Biochemist: The target is the pathogenicity island protein, or perhaps one domain of it. Its site is awkward: greasy and aromatic residues (I22, I26, F28, Y38, W50) sit among acids (E25, E40, E52, D59), with basic R65 and R69 at one side. A binder has to fill the greasy part and also answer the charges. Our starting point is a nanobody. Here are the two chains, each numbered sequentially.
Target: MKVAEKPSIDKRAERIGLITGISDEIYFCSISRISTVYLERLNKYEWMAWRETYLPNSDKLKSHRLIARGGIRYVLSEAKKYIKYVTR
Starting nanobody: QVQLQESGGGLVQAGGSLRLSCAASGSVFRIFGTDWDRQAPGKQRELVATIGSLDYTDYADSVKGRFTISRDNAKNTVYLQMNSLKPEDTAVYYCNAIIFSRDEGFGRYWGQGTQVTVSS

Backbone model:
């Protein structure tokens, strides 16, 4: 029997309101009808969180904004702050 | 059903240029992280270039300054511009990408590869 040592990235992302897209690769959540936050692995060590905003009734991108880039711990922390702020 | 297809490979003289395309077809909402890899006979597959969101790009040291990865989101296509080609660039080039499909959600997709041969 294995004792739980540390939560997976899937679990950590879910705790801050993200949905798993592909385990260990990409996570997301909708923060409004036209905006989505993404968290994506860039490489072995770096991740990026950003927001996309779409034109109404469209899949076309209107704008995007960097939330954070860096190690998973830092990016999750910054994404959590951002999501909490924009969904208050 | 989403598919990726590479094109643009071929035979070129050393010092020449080629542009590879990696086109996604099907019910594509958005292309995310996309890699170009290559594999020469008898060698391990190696990452050549990667493109992510917000202008993130990275390259293998052996191709920096000669290769440029770019993306056209309107065409769901990622490009690899290869300049100053050398015989050691000879390989099958593969793309793979994370794609959000309108029908299936997120998935990682691979192309079949395109041969690049650089003659000396």
């Amino acid at each position: 029997m294995k004792v739980a040592e540390k939560p997976s990235i899937d679990k950590r992302a879910e705790r801050i309101g993200l949905i798993t897209g592909i385990s260990d690769e990409i996570y997301f959540c909708s923060i409004s009808r036209i905006s989505t936050v993404y968290l994506e692995r860039l490489n072995k060590y770096e991740w990026m969180a950003w927001r996309e905003t779409y034109l109404p009734n469209s899949d076309k991108l209107k704008s995007h904004r960097l939330i954070a880039r860096g190690g998973i711990r830092y990016v999750l922390s910054e994404a959590k702050k951002y999501i909490k702020y924009v969904t208050r | 059903q989403v598919q990726l297809q590479e094109s643009g490979g071929g035979l070129v003289q050393a010092g020449g240029s080629l542009r590879l395309s990696c086109a996604a077809s099907g019910s594509v909402f958005r292309i995310f992280g996309t890699d170009w890899d290559r594999q020469a006979p008898g060698k391990q597959r190696e990452l050549v270039a990667t493109i992510g969101s917000l202008d993130y790009t990275d390259y293998a040291d052996s191709v920096k300054g000669r290769f440029t990865i770019s993306r056209d989101n309107a065409k769901n296509t990622v490009y690899l511009q290869m300049n100053s080609l050398k015989p050691e660039d000879t390989a099958v080039y593969y793309c793979n990408a994370i794609i959000f499909s309108r029908d299936e959600g997120f998935g990682r997709y691979w192309g079949q590869g395109t041969q690049v041969t650089v003659s000396s």

Structural biologist: Keep in mind that structures and binding effects alike are computed here; nothing has been measured. In the starting model, CDR1 and CDR3 of the binder cover the greasy strands, CDR2 lies over M48, W50 and H64, and three binder arginines face target acids.

Biochemist: The first step makes three changes: F29L and R30L in CDR1, and R108S in CDR3. F29 packs against the target's Y54 and D59, R30 forms a salt bridge with E52, and R108 forms one with E25. What happens?

Structural biologist: It is a poorer predicted binder, by a plain margin, so the start remains the working design. L29 only grazes D59, L30 has weak contact with Y38, E52 and Y54, and S108 just reaches I22. Two salt bridges are gone, probably because neither new side chain carries a charge, though the three changes can't be separated.

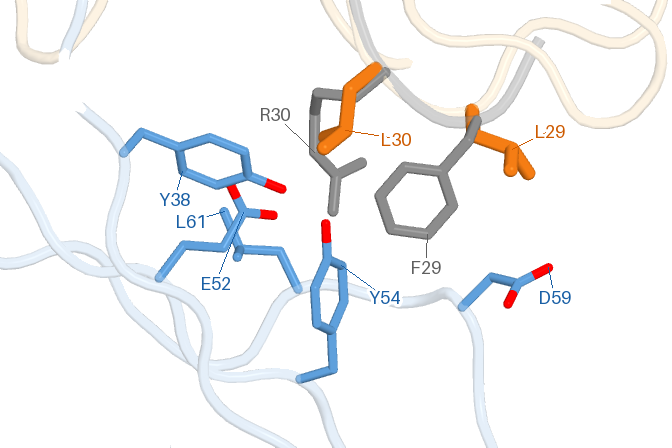
Close-up of F29L and R30L near the target's Y38, E52, Y54, D59 and L61, with old side chains gray, new ones orange and target residues blue. These views use one predicted model apiece and draw its polar contacts as dashes; a bond that most other predictions lack is treated as absent in the text.

Biochemist: Next come F32N in CDR1 with S53H and Y56L in CDR2. F32 packs on the target's I26, Y38 and W50. S53 sits against W50, while Y56 covers L42 and R69 and hydrogen-bonds to N43.

Structural biologist: A large predicted loss, and the working design stands. The model finds no reliable placement for this variant, so there are no new contacts to read. One likely factor is N32, a polar side chain facing a greasy patch.

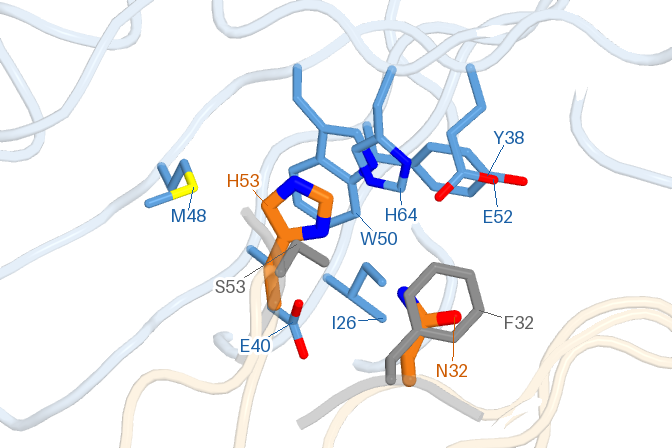
Close-up of F32N and S53H near the target's I26, Y38, W50 and H64.

Biochemist: The third step combines D55G in CDR2 with F100L and G107I in CDR3. D55 and F100 have no steady contact with the target, and G107 only brushes I22.

Structural biologist: Predicted affinity increases, plainly, and all three changes are carried forward. L100 now lightly touches Y38, I107 still just brushes I22, and L54 loses its packing on L66. These contacts don't account for the gain, and the credit can't be divided.

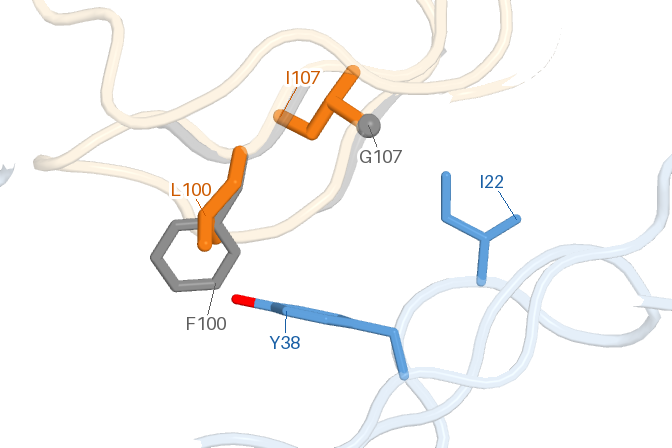
Close-up of F100L and G107I near the target's I22 and Y38.

Biochemist: Now F32G in CDR1, L54I in CDR2 and R108E in CDR3. F32 still packs on I26, Y38 and W50, L54 on M48, W50 and H64, and R108 is paired with E25.

Structural biologist: This scores far below the working design, which is kept. The variant has no trustworthy pose. E108 would put a negative charge where the arginine met the target's acidic E25, a plausible contributor, as is the loss of the F32 ring.

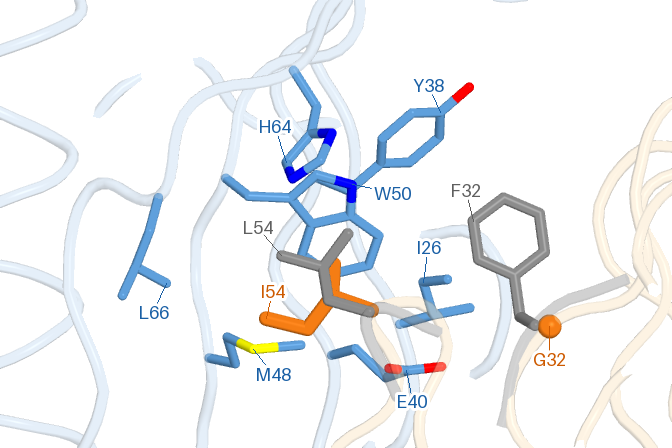
Close-up of F32G and L54I, with the variant laid onto the earlier design's pose, near the target's I26, Y38, M48, W50 and H64.

Biochemist: L54I returns in the next step, this time with F29L and Y56D. F29 packs on Y54 and D59, L54 on M48, W50 and H64, and Y56 on M48 and R69.

Structural biologist: The changes together are predicted to weaken binding, plainly but not drastically, so none is kept. I54 holds its contacts and adds L66, and D56 gains a salt bridge with R69. Against that, L29 has no steady contact, R102 loses its salt bridge with D59, and the binder's D58, though hydrogen-bonded to N43, lies near E46, another acid. The new salt bridge apparently doesn't make up for the rest.

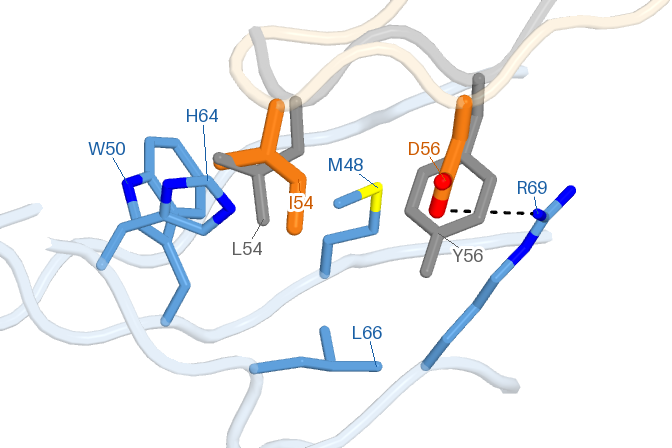
Close-up of L54I and Y56D near the target's M48, W50, H64, L66 and R69.

Biochemist: Then F32L and G33D in CDR1, with F106L in CDR3. F32 has the contacts we've described. G33 hydrogen-bonds to E40 through its backbone, and F106 packs on G21, I22, I26, F28 and Y38.

Structural biologist: Another large predicted loss; the working design is unchanged. No dependable pose emerges. Leucine is greasy but lacks the phenylalanine ring, and D33 would bring a negative charge close to E40. Either could matter.

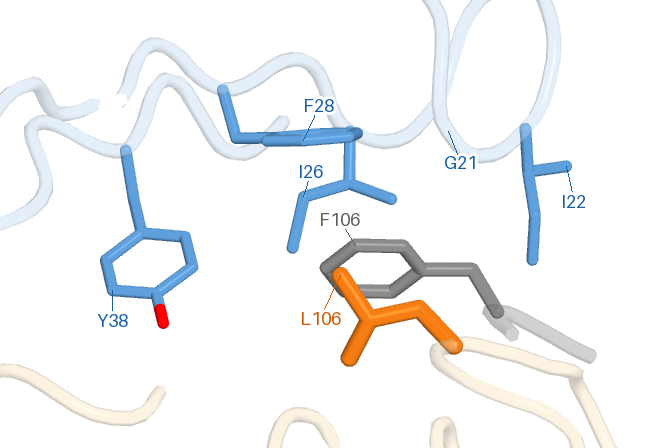
Close-up of F106L, with the variant laid onto the earlier design's pose, near the target's G21, I22, I26, F28 and Y38.

Biochemist: What about L54F and Y56N in CDR2, plus R102K in CDR3? L54 touches M48, W50 and H64, Y56 touches M48 and R69, and R102 is salt-bridged to D59.

Structural biologist: Predicted affinity decreases sharply, and the changes are dropped. Yet F54 keeps every contact of L54 and adds R65 and L66. N56 swaps R69 for L42, and K102 only grazes D59. The weakened charge pairing at 102 may contribute, but more contact at 54 clearly doesn't rescue the set.

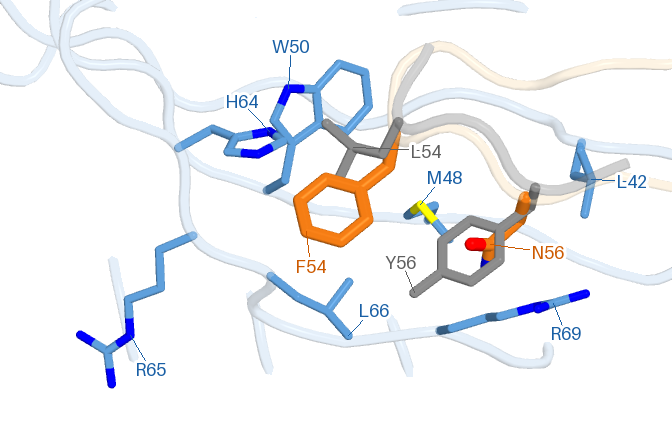
Close-up of L54F and Y56N near the target's L42, M48, W50, H64, R65, L66 and R69.

Biochemist: The next step is S53R, R102K and R108G. In the working design S53 packs on W50 and hydrogen-bonds to E40 through both its backbone and its side chain. R102 pairs with D59, and R108 with E25.

Structural biologist: It falls far below the working design, which stays. The model gives no pose worth trusting. G108 has no charge to offer E25, which may be part of it; R53, despite a charge opposite to E40's, brings no visible rescue.

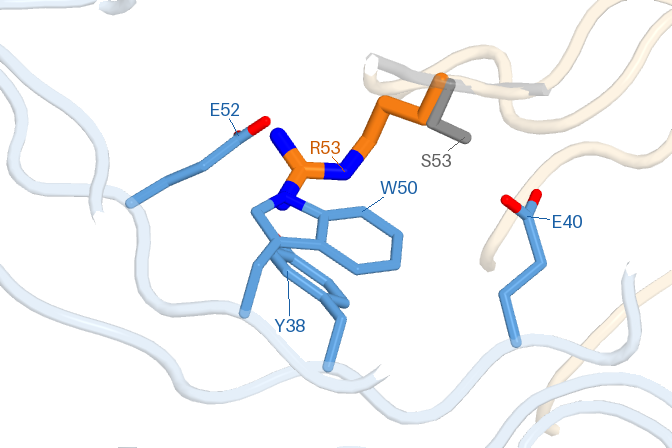
Close-up of S53R, with the variant laid onto the earlier design's pose, near the target's Y38, E40, W50 and E52.

Biochemist: Now R30H in CDR1, with T50S and S53L in CDR2. R30 has its salt bridge with E52, T50 lightly touches L42, and S53 contacts E40 and W50 as before.

Structural biologist: A much poorer predicted binder, so nothing is carried forward. Again there is no confident placement. L53 can't replace the serine side chain's hydrogen bond to E40, one possible reason among three changes.

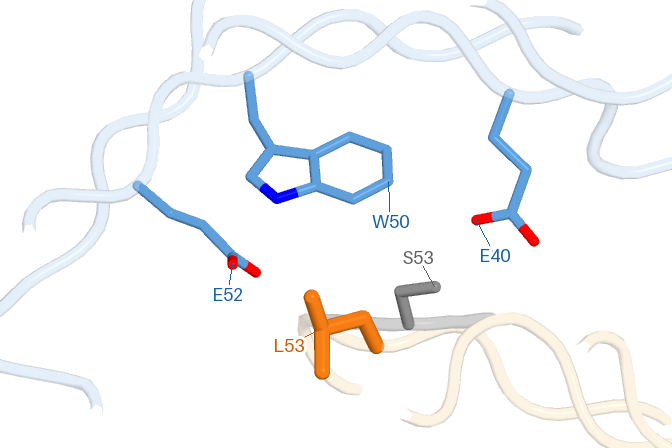
Close-up of S53L near the target's E40, W50 and E52.

Biochemist: Here is a single change: S53G. It removes the side chain that packs on W50 and hydrogen-bonds to E40.

Structural biologist: Binding is predicted to strengthen, by a plain margin, and G53 joins the working design. The backbone hydrogen bond to E40 survives. L54 regains L66, and D58 hydrogen-bonds to N43. With nothing else altered, the gain belongs to this change, perhaps because a smaller residue lets its neighbors settle.

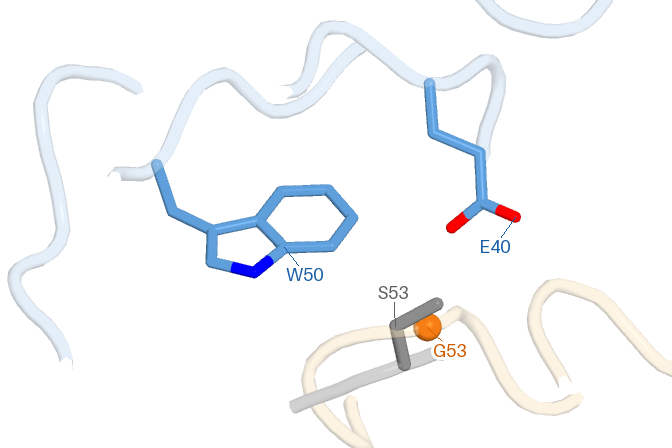
Close-up of S53G near the target's E40 and W50.

Biochemist: Three CDR2 changes follow: G52S, L54M and G55D, the last restoring the original aspartate. G52 lightly touches E40 and L42, L54 packs on M48, W50, H64 and L66, and G55 has no steady contact.

Structural biologist: The result is a further plain predicted gain, and all three are kept. M54 holds the same four contacts, S52 touches what G52 did, and D55 still has no steady partner. D58 loses its hydrogen bond to N43. Nothing in the contacts explains the improvement.

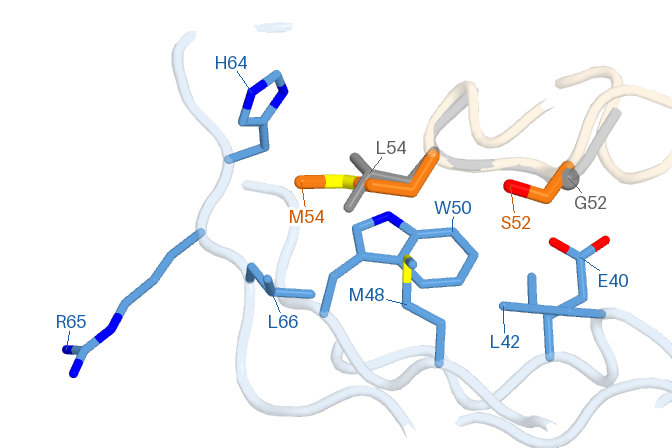
Close-up of G52S and L54M near the target's E40, L42, M48, W50, H64, R65 and L66.

Biochemist: The next step changes three aromatics: F29Y and F32M in CDR1, and F106I in CDR3. Their partners are Y54 and D59 for F29; I26, Y38 and W50 for F32; and G21, I22, I26, F28 and Y38 for F106.

Structural biologist: A steep predicted loss; the phenylalanines stay. Y29 keeps D59 but not Y54, M32 drops W50, and I106 drops I26 and Y38. G33's backbone hydrogen bond to E40 also disappears, while I98 picks up I26. Losing two aromatic rings from the greasy patch probably hurts.

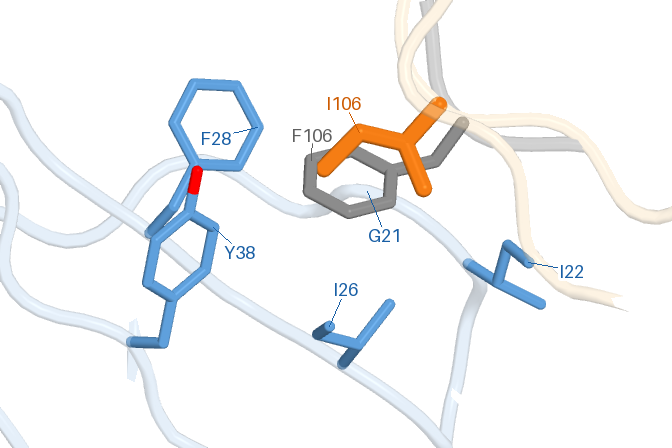
Close-up of F106I near the target's G21, I22, I26, F28 and Y38.

Biochemist: Another change made alone: I107P in CDR3. I107 only brushes I22.

Structural biologist: It scores far below the working design, so I107 remains. P107 brushes I22 just the same, and M54 even adds R65, so the contacts don't explain the drop. Proline restricts the backbone, which may disturb the loop.

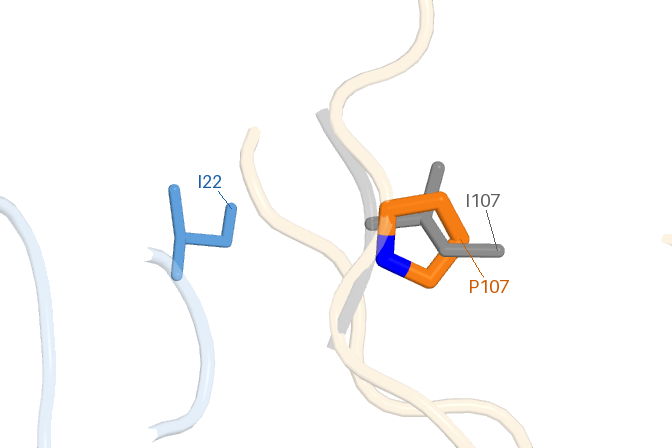
Close-up of I107P near the target's I22.

Biochemist: Then F29M, F32G and G33D, all in CDR1. F29 and F32 have their usual packing, and G33 its backbone hydrogen bond to E40.

Structural biologist: Predicted binding drops heavily, and the step is rejected. The pose can't be relied on. G32 leaves no side chain to fill the greasy patch, and D33 again places an acid near E40.

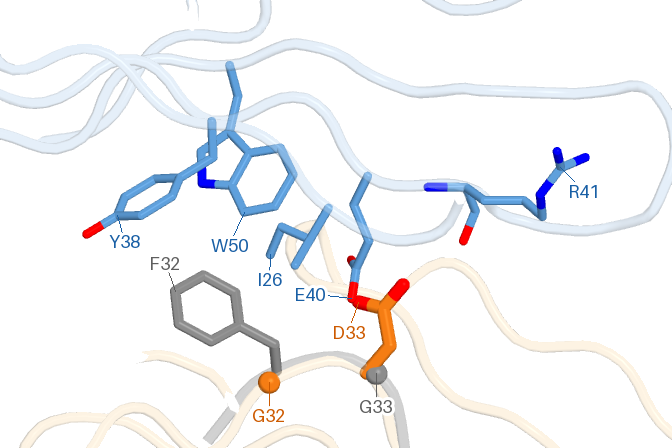
Close-up of F32G and G33D, with the variant laid onto the earlier design's pose, near the target's I26, Y38, E40, R41 and W50.

Biochemist: Next, R30H, G53V and I107V. R30 is salt-bridged to E52, G53 hydrogen-bonds to E40 through its backbone, and I107 brushes I22.

Structural biologist: A plain predicted loss, with the working design retained. H30 still packs on E52 and hydrogen-bonds to it, V53 packs on W50 but gives up the E40 hydrogen bond, and V107 touches I22 as before. I98 gains I26. The lost bond at 53 is a possible cause, not a proven one.

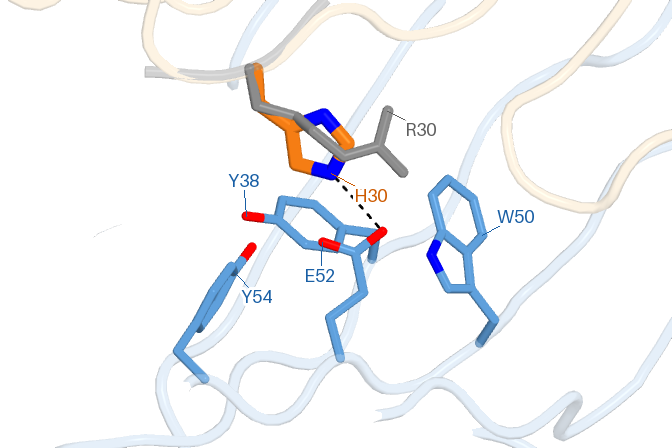
Close-up of R30H near the target's Y38, W50, E52 and Y54.

Biochemist: And G53Y with L100D and F106V? G53 has its backbone bond to E40, L100 lightly touches Y38, and F106 packs across G21, I22, I26, F28 and Y38.

Structural biologist: It is a far poorer predicted binder, and the working design holds. No pose is convincing. V106 is smaller than phenylalanine and has no ring, so it would probably fill the greasy patch less well.

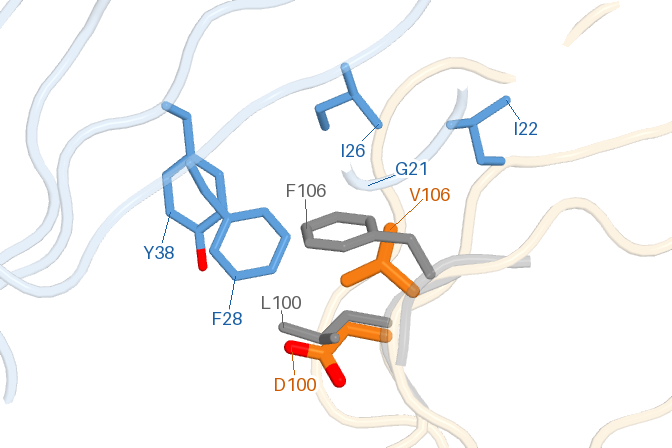
Close-up of L100D and F106V near the target's G21, I22, I26, F28 and Y38.

Biochemist: So which design finishes on top?

Structural biologist: The one carrying G52S, S53G, L54M, F100L and G107I relative to the start. It is predicted to bind far better than the starting nanobody, and its modelled interface is confident.
Final nanobody: QVQLQESGGGLVQAGGSLRLSCAASGSVFRIFGTDWDRQAPGKQRELVATISGMDYTDYADSVKGRFTISRDNAKNTVYLQMNSLKPEDTAVYYCNAIILSRDEGFIRYWGQGTQVTVSS

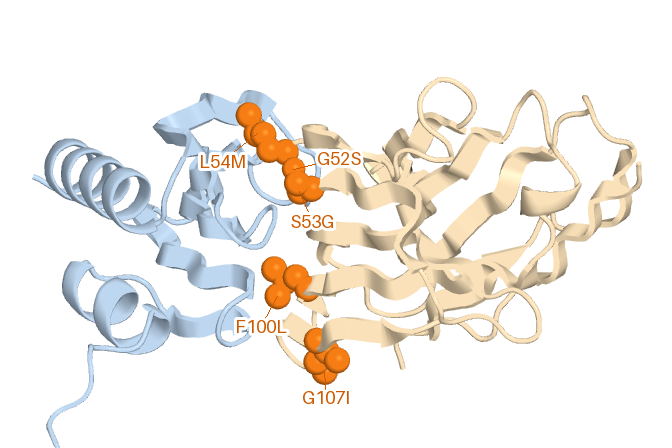
The whole final complex, target pale blue and binder pale orange, with side chains that differ from the start as orange spheres.

Biochemist: What does this target want from a binder?

Structural biologist: The predictions favor phenylalanine at 32 and 106, over the greasy strands; every replacement tried there sits in a heavily losing set. F29 also looks worth keeping. Arginines at 30, 102 and 108 suit E52, D59 and E25, and neutral or acidic stand-ins, or lysine at 102, appear only in losing sets. Those changes always came in company, so their separate costs are unknown.

Biochemist: And the rest?

Structural biologist: Keep 33 as glycine, since aspartate there would face E40. Glycine at 53 has the clearest support, having been tested alone; bulkier residues there appear only in losing combinations. At 54, a flexible greasy side chain works, with methionine in the final design. Y56 outlasts leucine, aspartate and asparagine, again in mixed sets. Position 55 tolerates glycine or aspartate. Avoid proline at 107, which is costly by itself. Above all, don't judge a change by contacts alone: some gains here come without new ones, and some losses come with them.